Engineer: The target is a LuxR C-terminal-related transcriptional regulator from Actinomycetes.

Target sequence: MRTPDADKPLTELDARILEGIANGESNVQLAGRLHLSRQGIEYRVAALLRKLQAPNRTALIARAYTLGLFGKRAWPPKVRSEFVR

Starting minibinder: QPFYLSGDYRFLVEFKDFLESAPEVFDPEGLSEADRELRELYEYAKRNRLSAMEVLERLKKILEKYRGHIEEEDYNMLRKYILDTMEEVAAAQ

Backbone model:
């Protein structure tokens, strides 16, 4: 049985991916910037969808906003550090 | 050239990172065993200069050992990663 950090649900990479999606980046752009394969980004986005209980990419960002994961500052979006492990 | 076609087998490193960054996927004992198996595969593949496809086939078999020991949805996502990578390797030849 794993003991996840319930107060910090996101890895650093999760946060960078969420920010990129919210900023309109494609999976190809994310892969290049984060030095991952396209398949690697696809896997992590799917895992994020499940983690945040979102059915798709658009809902993922809406859900992240609803959960207060982004700071309330203007563009571009930034994930608040207190949610990052 | 895609990084997974090089002799450094970057898809193994990426797969290992997936396991380490998603502790909900495996219990701690399962994660430790999977990590050992991946490291052994990497060393074996380097020593024997296995093709990317040969390494991916072995990675798939390692993952299959954990079916029933992790959530089915997680298993399917990791399996999809491997299969999609195999498809890309095949298309690049």
């Amino acid at each position: 049985m794993r003991t996840p950090d319930a107060d910090k649900p996101l890895t650093e990479l999760d946060a960078r991916i969420l920010e990129g999606i919210a900023n309109g980046e494609s999976n190809v752009q994310l892969a290049g910037r984060l030095h991952l394969s396209r398949q690697g980004i696809e896997y992590r986005v799917a895992a994020l969808l499940r983690k945040l209980q979102a059915p798709n990419r658009t809902a993922l960002i809406a859900r992240a906003y609803t959960l207060g994961l982004f700071g309330k500052r203007a563009w571009p979006p930034k994930v608040r550090s207190e949610f990052v492990r | 050239q895609p990084f997974y076609l090089s002799g450094d087998y970057r898809f193994l490193v990426e797969f290992k990172d997936f396991l380490e960054s998603a502790p909900e996927v495996f219990d701690p004992e399962g994660l430790s065993e999977a990590d050992r198996e991946l490291r052994e595969l990497y060393e074996y593949a380097k020593r024997n200069r296995l093709s990317a496809m040969e390494v991916l086939e072995r990675l798939k078999k390692i993952l299959e050992k954990y079916r029933g020991h992790i959530e089915e949805e997680d298993y399917n996502m990791l399996r999809k990663y491997i299969l999609d990578t195999m498809e890309e390797v095949a298309a690049a030849q």

Analyst: Every structure and outcome here is a computed prediction, with no experimental confirmation.

Engineer: In the binder, loop residue Phe3 rests against target Ser37, and Met77 in helix 4 lies across target Tyr43, Ala46, Ala47 and Arg50. Is F3Y/M77Q an upgrade?

Analyst: Yes, a predicted upgrade, and it becomes the best design so far. Tyr3 still meets target Ser37, while Gln77 keeps only Tyr43. These contacts don't explain the gain, and neither replacement can be credited alone.

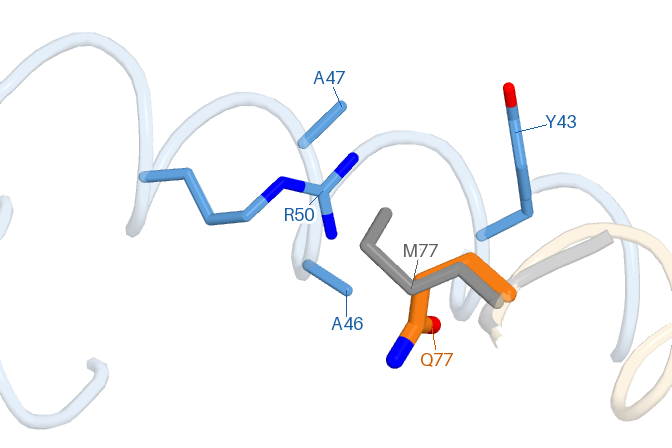
M77Q beside target Tyr43, Ala46, Ala47 and Arg50, with the old side chain gray, the new one orange and target residues blue. Each close-up shows one of several predicted models, with close polar atoms joined by dashes; only those that persist from model to model count as bonds in the text.

Engineer: Phe18 in binder helix 1 sits against target Gly40, Tyr43 and Arg44. Glu88 in helix 4 forms a salt bridge with target Arg38 and a hydrogen bond with Gln39. Would F18Q/E88Q help or hurt the interaction?

Analyst: It is predicted to hurt badly, leaving no reliable binding pose. Losing the aromatic packing, the charge pair or both could be responsible.

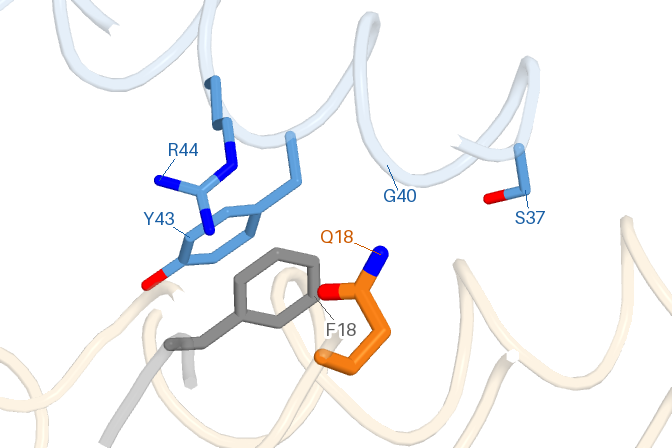
F18Q overlaid on the earlier pose, near target Gly40, Tyr43 and Arg44.

Engineer: Binder Arg10 in helix 1 hydrogen-bonds to the backbone of target His35, and Lys80 in helix 4 grazes target Glu42. Can R10K/K80F be regarded as beneficial?

Analyst: No, it is modelled as highly detrimental, and the binder's placement becomes uncertain. Lysine may not reproduce arginine's hydrogen bond, and phenylalanine removes a positive charge near an acidic residue.

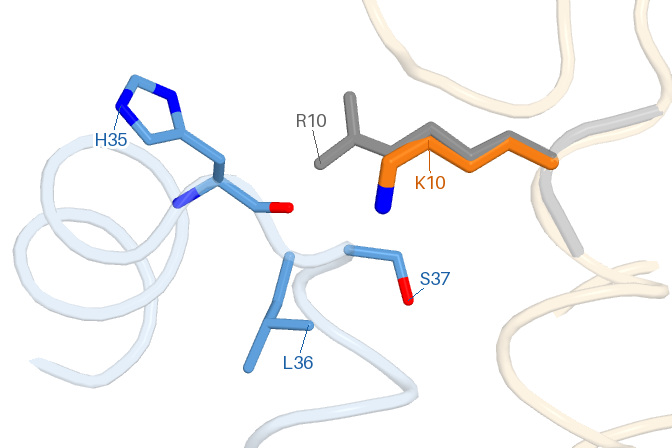
R10K overlaid on the earlier pose, near target His35, Leu36 and Ser37.

Engineer: Binder Tyr3 touches target Ser37 and Gln77 touches target Tyr43, while Glu71, in a binder loop, has no regular partner. Describe how Y3F/E71S/Q77M binds compared with the best design so far.

Analyst: It is predicted to bind more weakly. Phe3 keeps target Ser37, Ser71 brushes target Arg50, and Met77 regains its original neighbours. Broader contact is thus no guarantee of improvement, though the lost charge at position 71 may also matter.

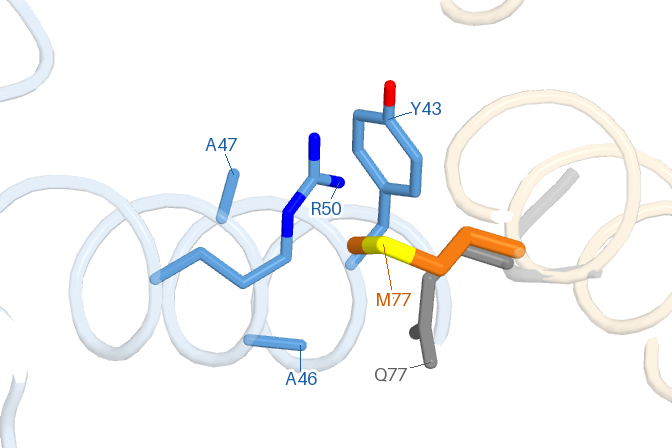
Q77M beside target Tyr43, Ala46, Ala47 and Arg50.

Engineer: So if I introduce Q77F, where the glutamine leans on target Tyr43, does binding go down?

Analyst: Yes, predicted binding drops sharply, and no dependable pose emerges. A rigid, bulky ring may fit poorly against this stretch of target helix.

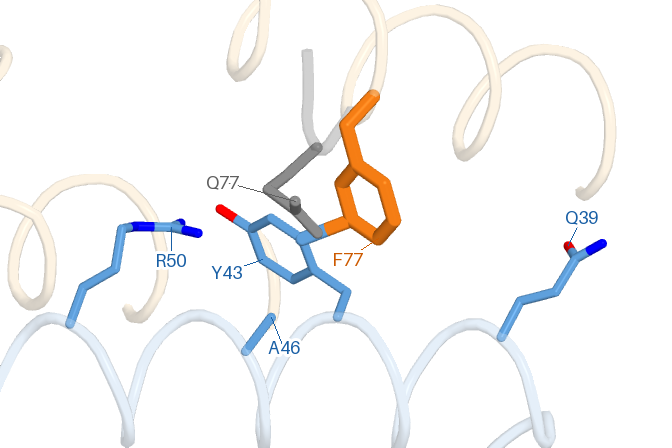
Q77F beside target Gln39, Tyr43, Ala46 and Arg50.

Engineer: Binder Glu88 pairs with target Arg38 and Gln39. Is E88N expected to be affinity-enhancing or affinity-reducing?

Analyst: It is expected to be strongly reducing, with no settled arrangement of the complex. Asparagine is neutral and shorter, so this lone replacement suggests that glutamate's charge, reach or both matter here.

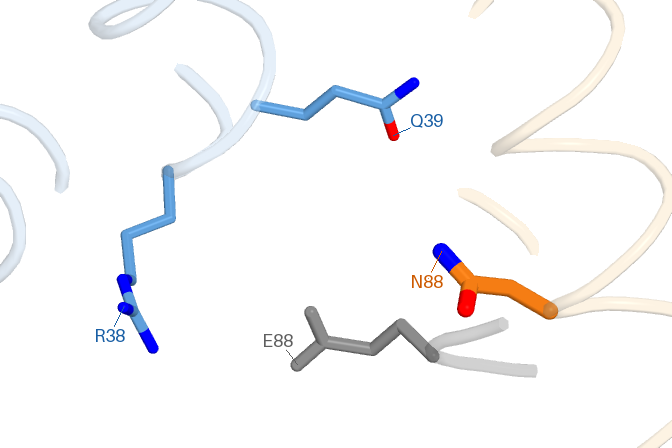
E88N beside target Arg38 and Gln39.

Engineer: In binder helix 4, Tyr81 covers target Gln39 and Gly40, and Thr85 just reaches Gln39. Is Y81H/T85H an upgrade?

Analyst: No, a large predicted downgrade, without a trustworthy pose. Glycine leaves the target backbone open to a flat ring, and the smaller histidine may cover it less well than tyrosine. T85H could also contribute.

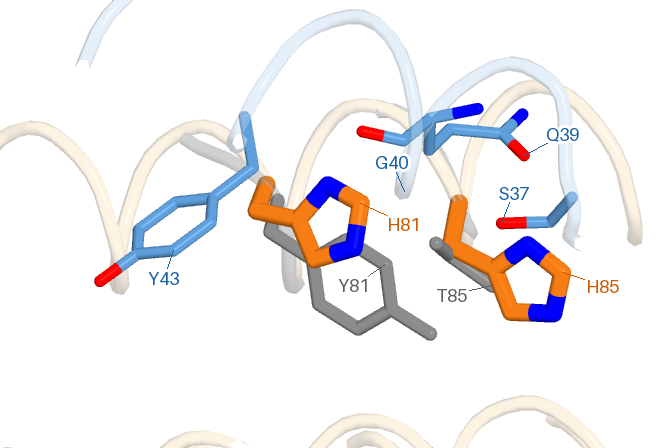
Y81H/T85H overlaid on the earlier pose, near target Gln39 and Gly40.

Engineer: Ser21 in binder helix 1 lightly contacts target Arg44, and Asp84 in helix 4 lies near the like-charged target Glu42. Would S21R/D84Q help or hurt?

Analyst: It would hurt greatly, by prediction, and the mutant cannot be placed reliably. An arginine beside target Arg44 may add crowding or repulsion that outweighs any relief from neutralizing Asp84.

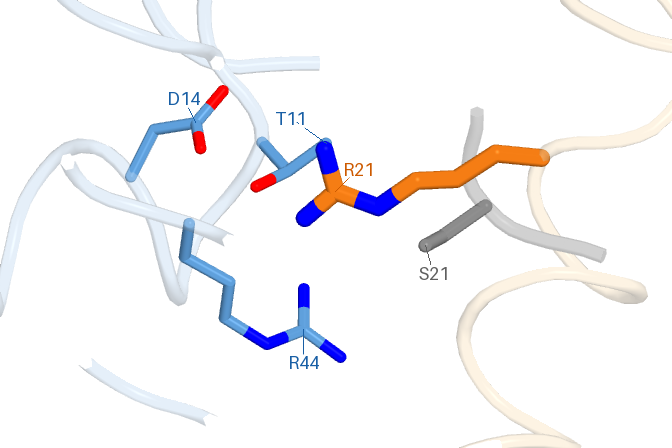
S21R overlaid on the earlier pose, near target Thr11, Asp14 and Arg44.

Engineer: Asp17 in binder helix 1 skims target Arg44, and Phe18 covers target Gly40, Tyr43 and Arg44. Can D17G/F18K be regarded as beneficial?

Analyst: No, it is computed to be very detrimental, with no clear docking position. Glycine may loosen the helix, while lysine trades the ring for a positive charge near target Arg44.

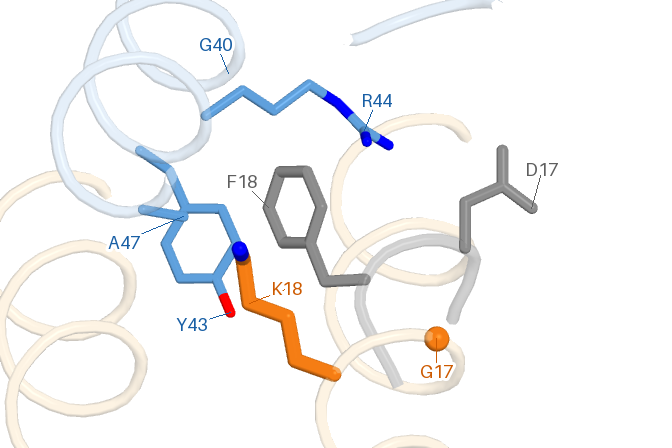
D17G/F18K overlaid on the earlier pose, near target Gly40, Tyr43 and Arg44.

Engineer: Binder Asp84 is close to target Glu42, and Glu88 holds target Arg38 and Gln39. How does D84L/E88W bind compared with the best design so far?

Analyst: Far more weakly in the prediction, and its pose is uncertain. Hydrophobic side chains probably suit this charged patch poorly, and tryptophan cannot supply the salt bridge.

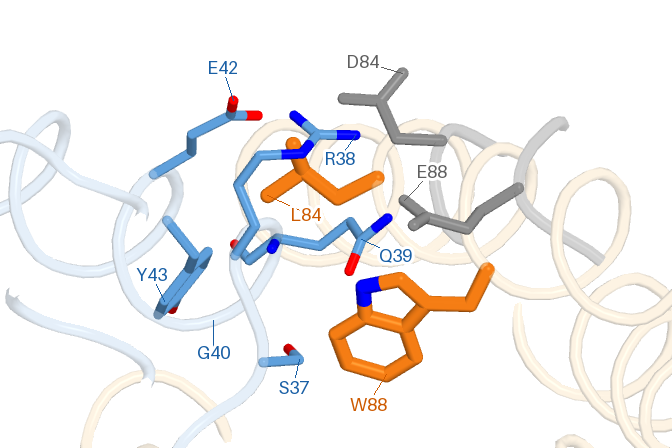
D84L/E88W overlaid on the earlier pose, near target Arg38, Gln39 and Glu42.

Engineer: Glu14 in binder helix 1 hydrogen-bonds to the side chain and backbone of target Ser37. Binder Asp17 grazes target Arg44, and Gln77 meets target Tyr43. So if I introduce E14D/D17A/Q77F, does binding go down?

Analyst: Yes, modelled binding falls steeply, leaving no credible pose. Aspartate may be too short to reach target Ser37, but Q77F is already damaging alone, so the other replacements cannot be judged.

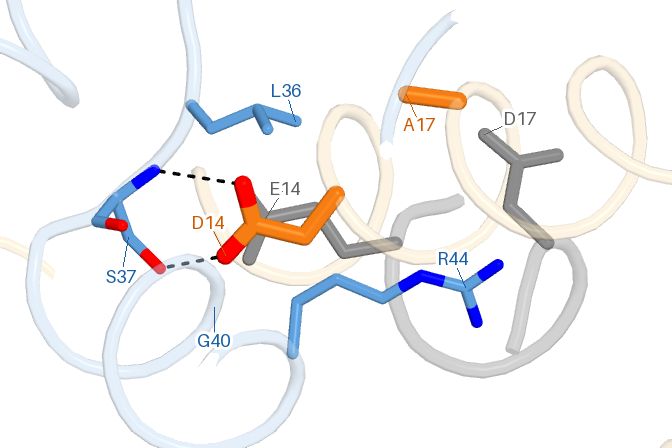
E14D/D17A beside target Leu36, Ser37, Gly40 and Arg44.

Engineer: Binder Asp17 has only that glancing contact with target Arg44. Is D17S expected to enhance or reduce affinity?

Analyst: It is expected to enhance it, and this mutant is now the best design so far. Ser17 hydrogen-bonds to target Arg44, although binder Arg10 loses its bond to target His35. A small, well-placed hydroxyl seems more useful here than an opposite charge that hardly engages the arginine.

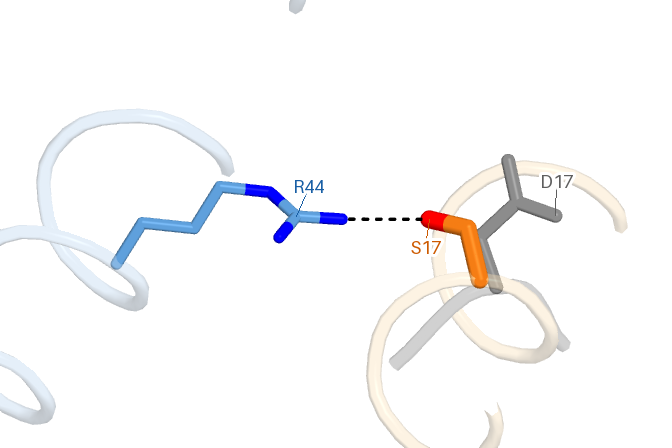
D17S beside target Arg44.

Engineer: Binder Gln77 now rests on target Tyr43 and Ala46. Is Q77M alone an upgrade?

Analyst: No, a major predicted downgrade, with the binder's position unresolved. Methionine packs against this patch in the starting design, so the contacts don't explain such a large loss.

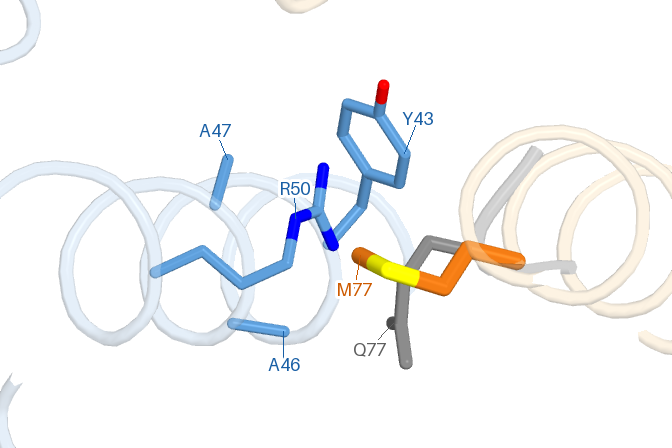
Q77M beside target Tyr43, Ala46, Ala47 and Arg50.

Engineer: Binder Phe18 covers target Gly40, Tyr43 and Arg44, while Ser21 now hydrogen-bonds to target Arg44 and has a backbone hydrogen bond with Arg85. Leu78 in binder helix 4 touches target Tyr43. Would F18N/S21Y/L78M help or hurt?

Analyst: It is predicted to hurt. Asn18 touches target Tyr43, makes a backbone hydrogen bond with it and also bonds to Arg44. Tyr21 lies against target Leu13, Asp14 and Arg44, Met78 keeps target Tyr43, and binder Glu14 gains target Leu36. These contacts apparently don't make up for the phenyl ring and the serine's hydrogen bonds.

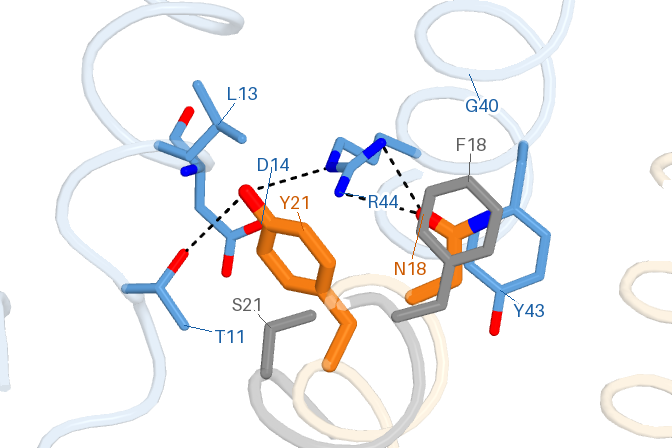
F18N/S21Y beside target Leu13, Asp14, Tyr43 and Arg44.

Engineer: Binder Tyr3 sits on target Ser37, and Phe18 on target Gly40, Tyr43 and Arg44. Can Y3L/F18N be regarded as beneficial?

Analyst: No, it is predicted to be severely detrimental. Asn18 again bonds to target Tyr43 and Arg44, but Leu3 finds no lasting contact, the pose shifts, and binder Ser21 loses its bond to Arg44. The aromatic rings may together help seat the binder.

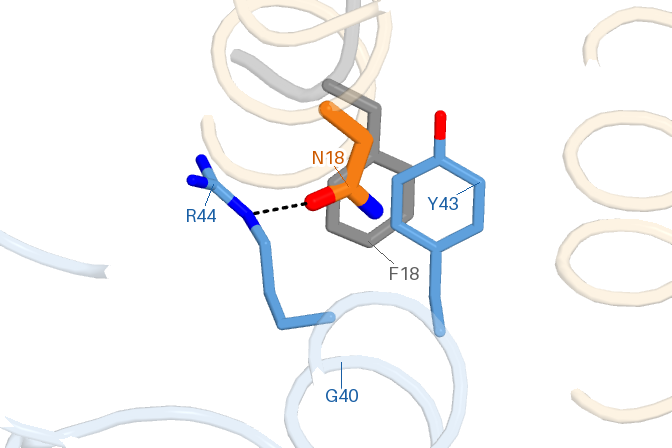
F18N beside target Gly40, Tyr43 and Arg44.

Engineer: Binder Ser21 bonds with target Arg44 and Arg85, and Tyr81 lies over target Gln39 and Gly40. Describe how S21N/Y81L binds compared with the best design so far.

Analyst: Its computed binding is much weaker, with no well-defined pose. Asparagine may miss serine's hydrogen-bond geometry, and branched leucine lacks tyrosine's flat face. Either could account for the loss.

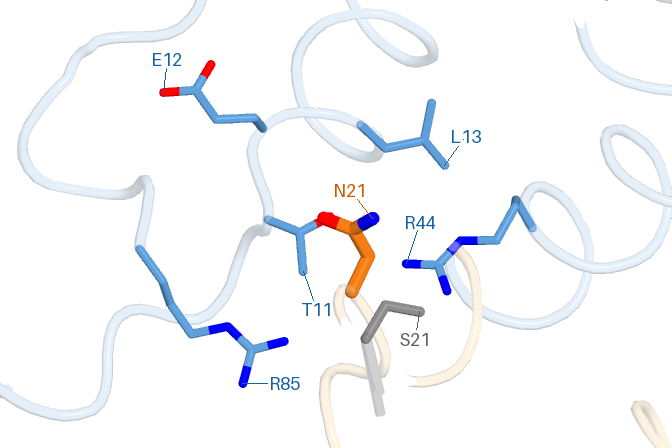
S21N beside target Thr11, Leu13, Arg44 and Arg85.

Engineer: Binder loop residue Ala22 has no consistent contact, Asp74 in helix 4 forms a salt bridge with target Arg50, and Gln77 touches target Tyr43 and Ala46. So if I introduce A22Y/D74A/Q77M, does binding go down?

Analyst: No, predicted binding goes up, making this the best design so far. Tyr22 hydrogen-bonds to target Asp14 and Arg44 and nestles against them, Tyr43 and Ala47. Ala74 only brushes target Tyr43 and Arg50, but binder Glu73 takes up a salt bridge with Arg50. Met77 keeps the glutamine's neighbours. The tyrosine plausibly fills unused space, though no mutant isolates it. Since Q77M alone is harmful, the surrounding replacements evidently matter.

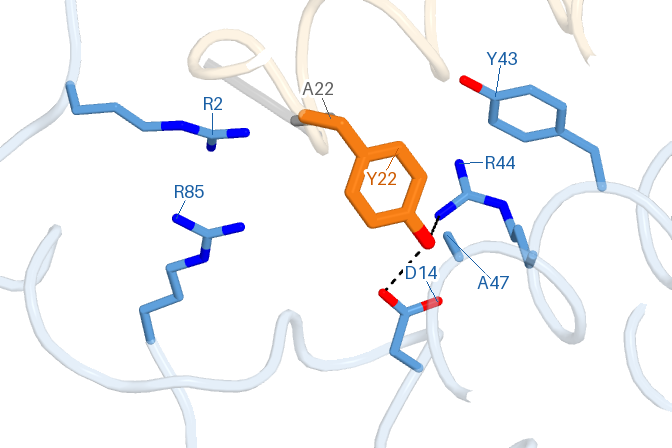
A22Y beside target Asp14, Tyr43, Arg44 and Ala47.

Engineer: Binder Glu14 bonds to target Ser37, Phe18 covers target Gly40, Tyr43 and Arg44, and Glu73 pairs with target Arg50. Is E14R/F18I/E73D expected to enhance or reduce affinity?

Analyst: It is expected to reduce it greatly, and no convincing pose remains. Arginine cannot accept hydrogen bonds as glutamate does, isoleucine lacks the ring, and aspartate has less reach. Any of these might contribute.

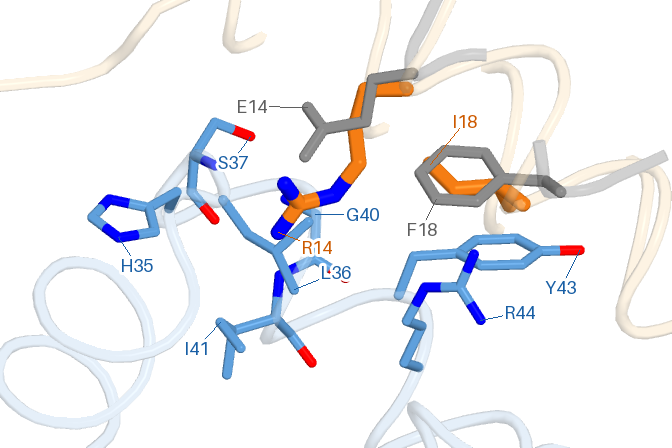
E14R/F18I overlaid on the earlier pose, near target Ser37, Gly40, Tyr43 and Arg44.

Engineer: Binder Thr85 makes marginal contact with target Gln39. Is T85N an upgrade?

Analyst: No, a steep predicted downgrade, with no secure placement on the target. So faint a contact doesn't explain the loss, though threonine's branched shape may support the local packing.

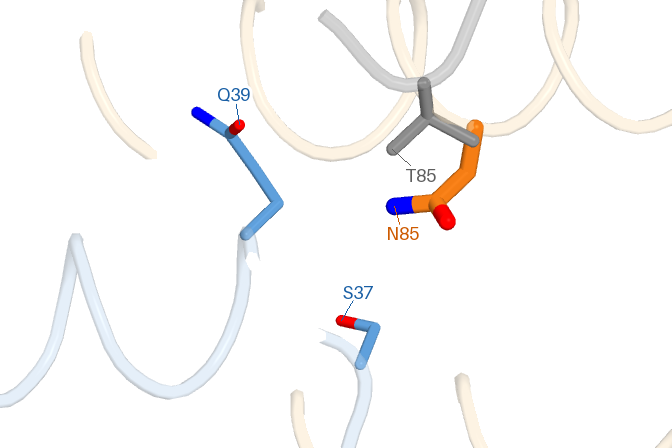
T85N beside target Ser37 and Gln39.

Engineer: Which design is best overall?

Analyst: The one carrying F3Y/D17S/A22Y/D74A, with position 77 back at methionine. It is predicted to bind far better than the start, with a confidently modelled interface.

Final sequence: QPYYLSGDYRFLVEFKSFLESYPEVFDPEGLSEADRELRELYEYAKRNRLSAMEVLERLKKILEKYRGHIEEEAYNMLRKYILDTMEEVAAAQ

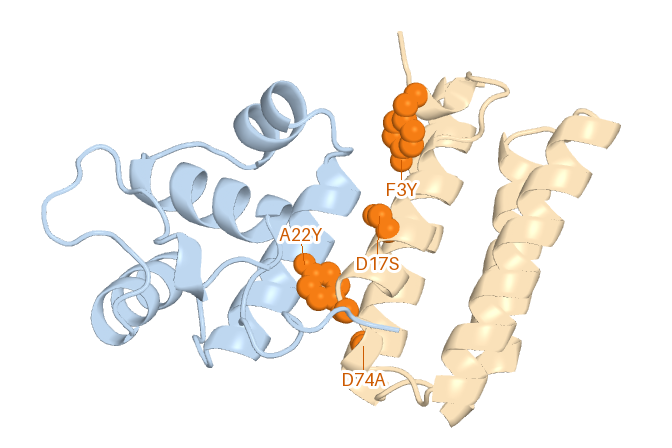
The final complex, with the target pale blue, the binder pale orange and side chains that differ from the start as orange spheres.

Engineer: What does this target want from a binder?

Analyst: The predictions favor aromatic cover along the target helix bearing Gln39, Gly40, Tyr43 and Arg44, supplied by binder Phe18, Tyr22 and Tyr81, with Leu78 alongside. They also favor hydroxyls around target Arg44, from binder Ser17, Ser21 and Tyr22. Glutamates hold the edges: binder Glu14 at target Ser37, Glu88 at target Arg38 and Gln39, and Glu71 and Glu73 at target Arg50. Binder Glu24 and Lys80 add salt bridges to target Lys51 and Glu42, respectively.

Single replacements give the clearest guidance, favoring serine over aspartate at binder position 17 and disfavoring phenylalanine at 77 and asparagine at 85 or 88. Glutamine beats methionine at 77 when compared directly, yet methionine is accommodated alongside Tyr22 and Ala74. The predictions also argue against removing the rings at 18 and 81 or putting positive charges at 14, 18 or 21, although that evidence comes only from combined replacements.